Substitutions in a nanobody designed against a Mycoplasmopsis Fido domain-containing protein

The target is a Fido domain-containing protein from Mycoplasmopsis.

Target sequence: MNFIKMKRKLMKLNKHLSKLKLKEIIVILSHSSNALEGNSFTLNETRNLFEGNTNNLESKKQSEIIEMNNYKNSIDFIFNNFEKLAINNKTITNLHKIIMYQLLSNNGEFRKHNVRIANSNVLPYDWSVIEYKLNNLNDWYYKTLINCNNDKDKENLIYEYHAKFEKIHPFSDGNGRTGRAIVLLQQFQNNLKFKYIDIKDKKFYIDALEEYQLSGDVNDLNNVFK

Starting nanobody (numbered sequentially, not by an antibody scheme): QVQLVESGGGLVQAGGSLRLSCAASGSIDSFQYGGWYRQAPGKQRELVAAIVINGATKYADSVKGRFTISRDNAKNTVYLQMNSLKPGDTAVYYCNLRRPGFGGGGNYWGQGTQVTVSS

Predicted complex (target, then binder):
Amino acid sequence: MNFIKMKRKLMKLNKHLSKLKLKEIIVILSHSSNALEGNSFTLNETRNLFEGNTNNLESKKQSEIIEMNNYKNSIDFIFNNFEKLAINNKTITNLHKIIMYQLLSNNGEFRKHNVRIANSNVLPYDWSVIEYKLNNLNDWYYKTLINCNNDKDKENLIYEYHAKFEKIHPFSDGNGRTGRAIVLLQQFQNNLKFKYIDIKDKKFYIDALEEYQLSGDVNDLNNVFK
Amino acid sequence: QVQLVESGGGLVQAGGSLRLSCAASGSIDSFQYGGWYRQAPGKQRELVAAIVINGATKYADSVKGRFTISRDNAKNTVYLQMNSLKPGDTAVYYCNLRRPGFGGGGNYWGQGTQVTVSS
């Protein structure tokens, strides 16, 4: 085996090991994030879909298959671009465009109407101030980030950002999935451990978001990401 | 491997100016964080100024209004413009660039450049 052929083989092995970690993040987060929004896929069904095994998926709604594949594509986008992306309105709308592809006619566009969150006392901001509120949130994120001294500070910031983002609720639909994709991007950009919300903890997650909106306390939200 | 090259230090009289540069060796896409630190003899290394990818900055109180940090993303270079220099600014100045990475990033330090401010 000549040197060039051996070097290419070693590069493929390293790339494969890196892709195995990314593949598991894709499966876990696509499952958990979509399940939080009512998607019926199990973790194993999600894994089977992404491995190309579609025999067990004939009973699923096409919209649920689209939701899974869109989320996988959003994580691929994050992985390929996290070094050069800034947390800004362009990045947020690009993630939403991918996540809601073929699910929402205004994917990648901020809502131009007011909405209510079902079964919640939290009232999203008026649509006319969305861009202003997001600009301020993103400026606040970076001003706070530059003052973080350790991983705990950065995690607290990311989860507080998430709660503030969900209060703004900038899209007609897909706010939860988009917000959680931003958490992943921020985790990659800050060299943090991957953490996510287990579907078993859905009630704790929803309660933690509401507690933050009422009191400004992020502790419960910090605990629900594992 | 990324290595950082600092330049622009030297000897200057009080009230003078210097511009420090920190360039990353090799081809890299971007840094999320760039910073200048300094260490005077017998003292701990301290943050002087930092800049993040969106342009937000932070300054030590002792340099606020006199020093300006900036970045050139096309050159992967961070600058520190130091005006109205004082003898108390005398130190070795170190560049710090932080690169994110899946499975591990990089926290890169320069070798240091001496800044000496005479009375």

All structures and binding outcomes described here are computed predictions; nothing has been measured.

1. Q32L/R99Y/F102W is predicted to be strongly deleterious relative to the starting design. In that design, Gln32 of CDR1 hydrogen-bonds to the backbone of target Phe82, Glu83 and Leu85. In CDR3, Arg99 forms a salt bridge with target Glu83, and Phe102 rests against target Lys21, Ile25, Phe79 and Phe188. The mutant cannot be placed reliably on the target. Leucine cannot make those side-chain hydrogen bonds, tyrosine lacks the charge and tryptophan needs more room, so any of the three could be responsible.

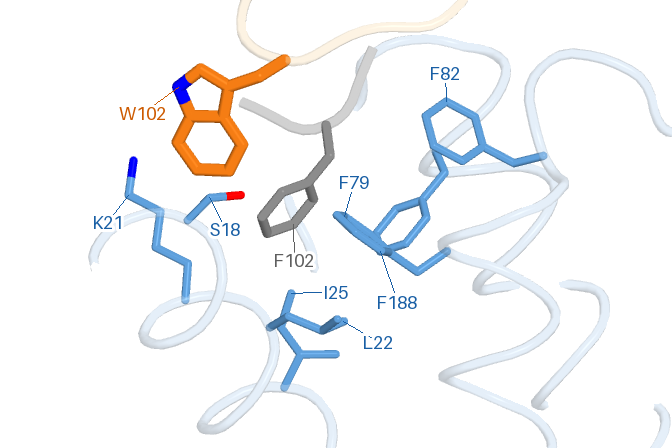
F102W overlaid on the earlier pose near target Lys21, Ile25, Phe79 and Phe188, with the old side chain gray, the new one orange and target residues blue. Dashes in these pictures mark polar contacts in a single prediction; the text goes by what most predictions agree on, which may be fewer bonds.

2. S30K/K58Q/P100M is also far inferior by the score. Before substitution, Ser30 of CDR1 lies against target Lys84, Lys58 of CDR2 contacts target Ile146 and hydrogen-bonds to Asn147, and Pro100 of CDR3 meets target Phe82, Glu83 and Gln189. No dependable binding mode emerges for the mutant. Repulsion between the new lysine and target Lys84, or crowding by methionine, may contribute, but the effects cannot be separated.

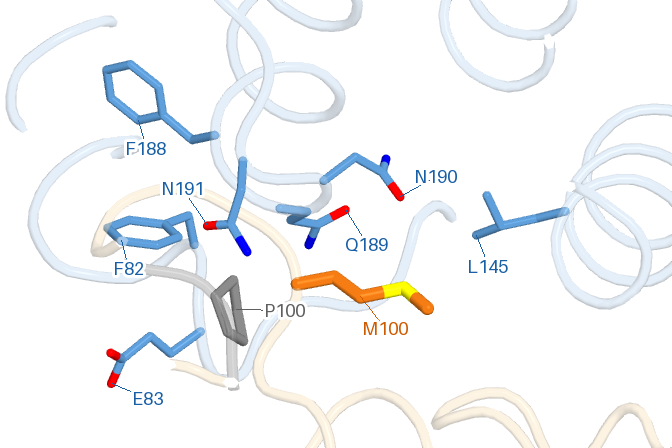
P100M overlaid on the earlier pose, with target Phe82, Glu83, Phe188 and Gln189.

3. F102L is predicted to be neutral and is not carried forward. Leucine at this CDR3 position keeps the contacts with target Phe79 and Phe188, while exchanging Lys21 and Ile25 for Ser18. This suggests that hydrophobic contact with the two target rings is sufficient and that the binder's side chain need not be aromatic.

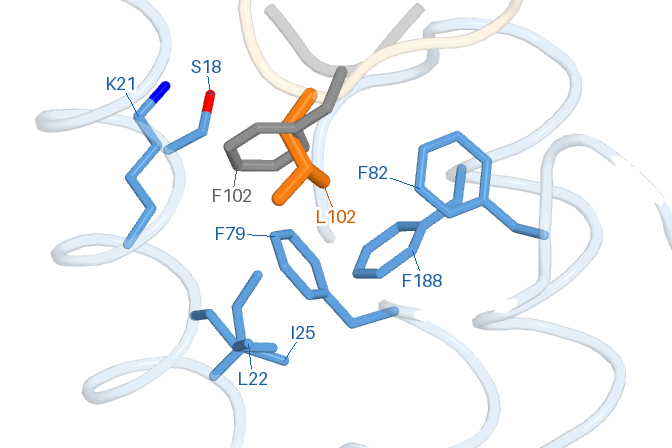
F102L with target Ser18, Lys21, Ile25, Phe79 and Phe188.

4. G105L is predicted to impair binding severely. Gly105 in CDR3 only grazes target Asn191, yet the leucine mutant has no reliable placement. So slight a contact does not explain the result; the loop may need the small size or backbone freedom of glycine here.

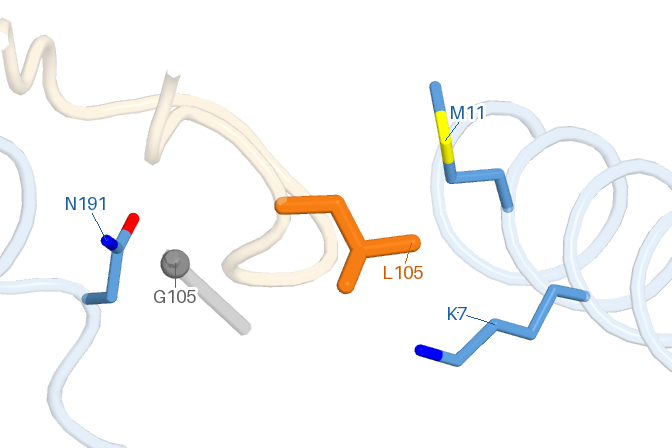
G105L with target Lys7, Met11 and Asn191.

5. V52W is predicted to be highly deleterious. Val52 in CDR2 sits against Tyr142 and Ile146, which lie one turn apart on a target helix. With tryptophan, the modelled complex becomes uncertain. The indole ring is plausibly too large for a place where the binder already approaches the helix closely.

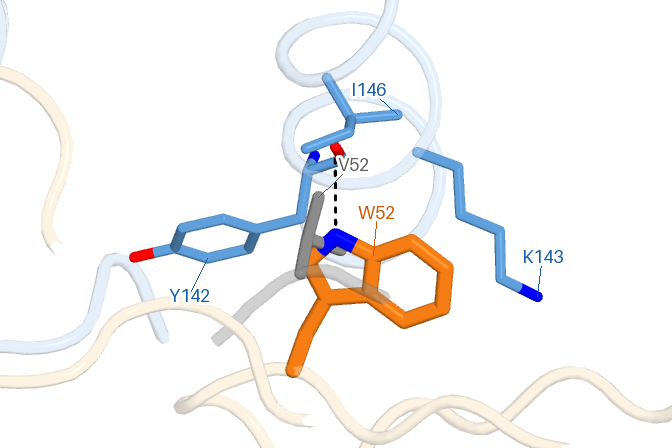
V52W with target Tyr142, Lys143 and Ile146.

6. I53V is far inferior by the score, leaving the starting design as the running best. Ile53 in CDR2 contacts both Ala86 in a target loop and Tyr142 on the target helix, whereas the valine mutant finds no convincing binding mode. Valine is shorter by just one carbon, so the extra reach of isoleucine may be needed to span these two surfaces.

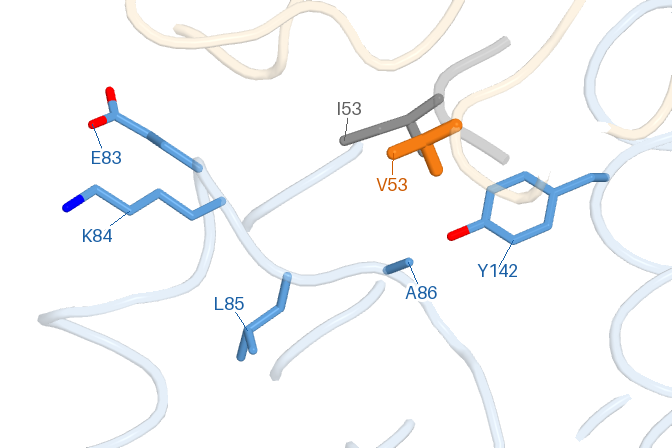
I53V with target Lys84, Leu85, Ala86 and Tyr142.

7. N107D is predicted to improve binding and becomes the running best. Neither asparagine nor aspartate at this CDR3 position makes a persistent contact with the target, so the contacts do not account for the gain. The added negative charge might act indirectly, through loop conformation or longer-range electrostatics.

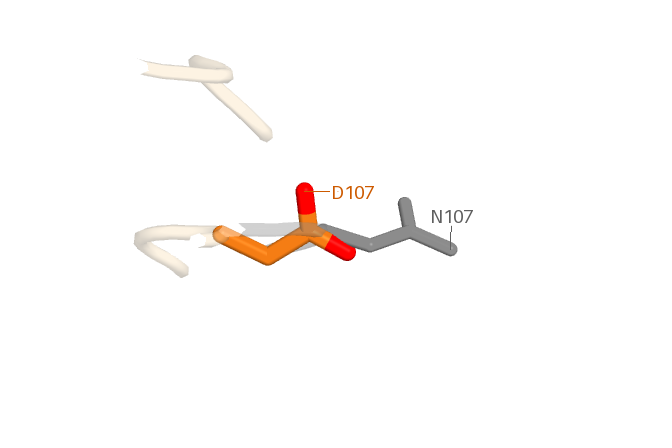
N107D, with no target residue near enough to be drawn.

8. P100G is predicted to be strongly beneficial and joins N107D in the running best. Pro100 in CDR3 lies against target Phe82, Glu83 and Gln189, whereas glycine only brushes Phe82, Phe188 and Gln189. The gains appear elsewhere: binder Asp29 acquires a backbone hydrogen bond to target Glu83, and binder Ile53 reaches target Lys84. Removing the rigid ring may let the neighboring loops settle more closely, outweighing the loss of local packing.

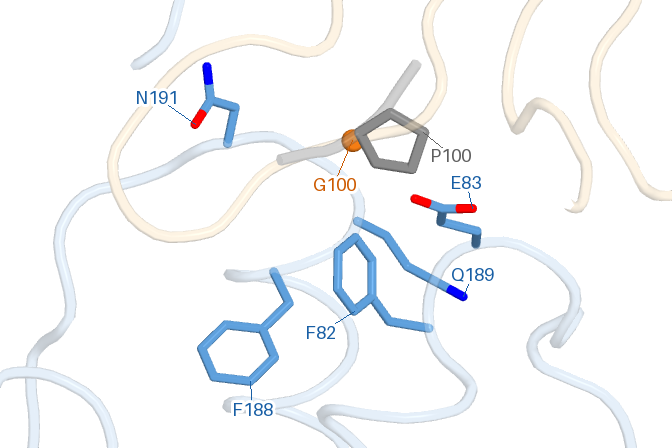
P100G with target Phe82, Glu83, Phe188 and Gln189.

9. A56W is predicted to impair binding greatly and is discarded. In the running best, Ala56 of CDR2 makes only marginal contact with target Tyr142 and Ile146. Tryptophan makes fuller contact, with target Tyr142 and Lys143, so the contacts alone do not explain the decline. Accommodating the large ring beside the helix may cost more than the added packing returns.

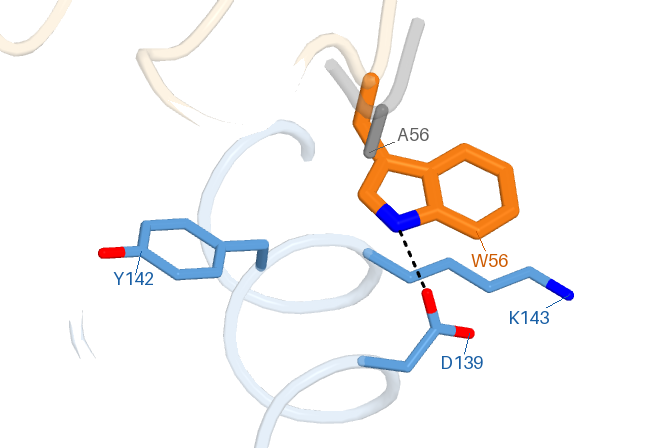
A56W with target Asp139, Tyr142 and Lys143.

10. Y33I/A50G/V52A is superior by the score, and all three substitutions enter the running best. In CDR1, Tyr33 has no stable target contact, whereas Ile33 rests on target Leu145 and Ile146. In CDR2, Gly50 retains only a trace of the alanine's contact with target Ile146, and Ala52 keeps target Tyr142 but gives up Ile146. The binder shifts, and its Arg98 gains hydrogen bonds to the backbone of target Leu145, Ile146 and Cys148. The bonds from binder Asp29 to target Glu83 and from binder Lys58 to target Asn147 are lost. Smaller side chains may let the end of the target helix come within reach of Arg98, although no single substitution can be credited.

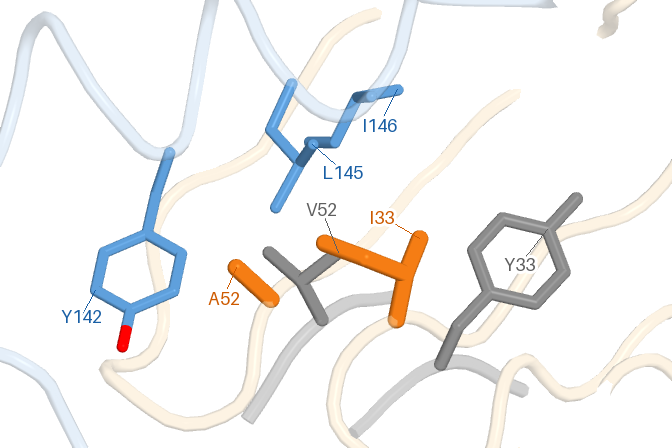
V52A and Y33I with target Tyr142, Leu145 and Ile146.

11. S30A is predicted to be neutral, and the running best keeps serine. Both residues at this CDR1 position contact target Lys84, which suggests that the serine hydroxyl adds little and that either small side chain serves.

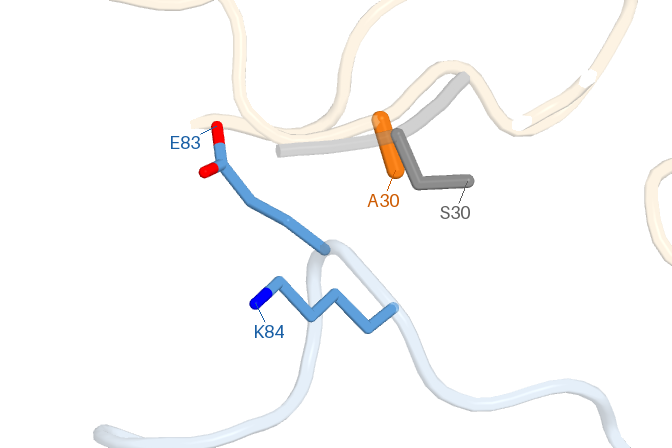
S30A with target Glu83 and Lys84.

12. G103P is about level with the running best by the score and is not retained. Gly103 in CDR3 lightly touches target Asn14 and Asn191, and proline makes a similarly faint contact with target Ser18. The position appears peripheral enough to accept a more rigid backbone without benefiting from it.

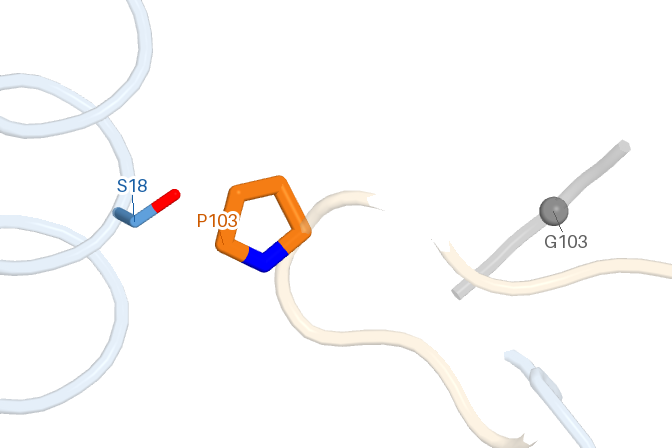
G103P near target Ser18, with the earlier binder overlaid on the new pose.

13. R98I is predicted to be severely deleterious. Arg98 in CDR3 hydrogen-bonds to the backbone of target Leu145, Ile146 and Cys148, whereas isoleucine merely grazes target Gln189. Binder Ala52 also loses target Tyr142, and binder Arg99 loses its backbone hydrogen bond to target Asn191. The binder's Asp29 and Lys58 recover their earlier hydrogen bonds, but this does not compensate. Arginine suits the exposed carbonyls at the end of a helix, and that interaction apparently outweighs any repulsion from nearby target Lys154.

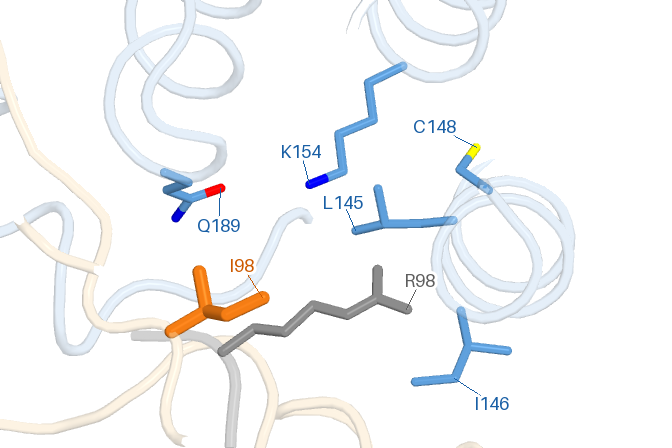
R98I with target Leu145, Ile146, Cys148, Lys154 and Gln189.

14. K58T is predicted to leave binding essentially unchanged and is not adopted. Lys58 in CDR2 lies along target Lys143 and Ile146, while the shorter threonine contacts only Ile146. In this pose, neither the positive charge nor the length of lysine seems necessary.

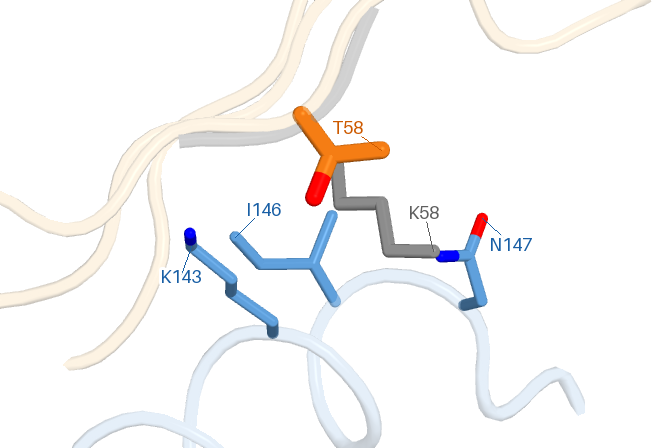
K58T with target Lys143, Ile146 and Asn147.

15. G50P is inferior by the score, so glycine stays. Proline at this CDR2 position presses against target Ile146, which glycine scarcely reaches. Binder Ile33 loses its contact with that residue, and binder Arg98 loses its bonds to the backbone of target Leu145 and Ile146. In exchange, binder Ala56 meets target Tyr142, and the hydrogen bonds of binder Asp29 and Lys58 return. The ring may hold the helix away from more valuable partners, consistent with the Arg98 bonds also being absent from the earlier Ala50 designs.

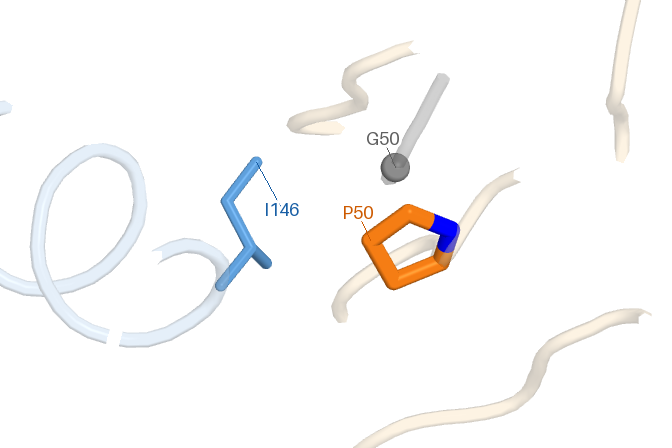
G50P with target Ile146.

16. R98N is predicted to impair binding sharply and is not kept. Asparagine hydrogen-bonds to target Asn191 in place of the arginine's bonds to the backbone of target Leu145, Ile146 and Cys148. The binder also loses the contacts of Ile33 with target Ile146 and of Phe102 with target Phe79, as well as the backbone bond from Arg99 to target Asn191. Binder Asp29, Ala56 and Lys58 make the same gains as in G50P, again without rescue. Taken with R98I, this suggests that polarity alone is insufficient and that the site needs the reach and multiple hydrogen-bond donors of arginine.

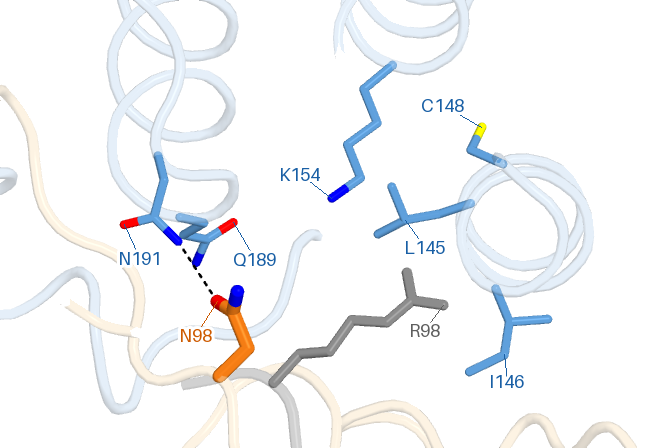
R98N with target Leu145, Ile146, Cys148 and Asn191.

The best design overall is mutant 10, which carries Y33I/A50G/V52A/P100G/N107D. It is far superior to the starting design by the score, and its interface is predicted with confidence.

Final sequence: QVQLVESGGGLVQAGGSLRLSCAASGSIDSFQIGGWYRQAPGKQRELVAGIAINGATKYADSVKGRFTISRDNAKNTVYLQMNSLKPGDTAVYYCNLRRGGFGGGGDYWGQGTQVTVSS

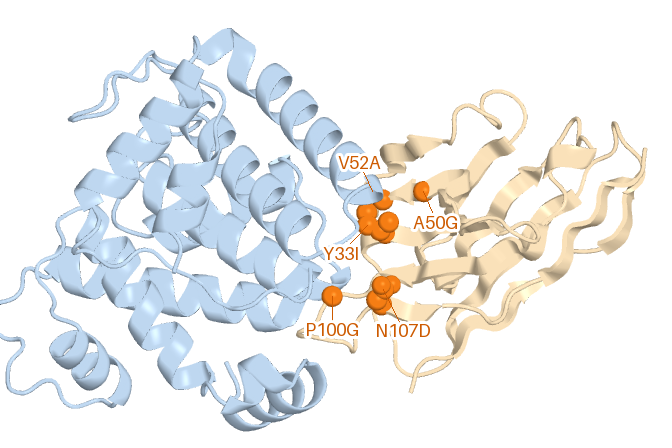
The final complex, with the target pale blue, the binder pale orange and the side chains that differ from the start as orange spheres.

The predictions favor a binder that fits closely against the target helix bearing Tyr142, Leu145 and Ile146. The clearest requirement is arginine at binder position 98, bonding to the backbone at the end of that helix; neither isoleucine nor asparagine replaces it. Isoleucine is preferred to valine at position 53, where it bridges target Lys84, Ala86 and Tyr142. Hydrophobic Ile33 with small Gly50 and Ala52 is favored as a set on the binder.

On the adjoining surface, the favored design uses its Gln32 to bond to the backbone of target Glu83 and Leu85, and its Arg99 to pair with target Glu83, although neither is tested alone. Binder Gly101 makes backbone hydrogen bonds with target Phe188 and Asn191, and either phenylalanine or leucine at binder position 102 covers target Phe79 and Phe188. Glycine at 100 and aspartate at 107 are predicted to help despite little or no direct contact, while binder positions 30, 58 and 103 tolerate the single substitutions tried. The predictions disfavor tryptophan at binder position 52 or 56, proline at 50, leucine at 105, and added packing that comes at the expense of the Arg98 hydrogen bonds.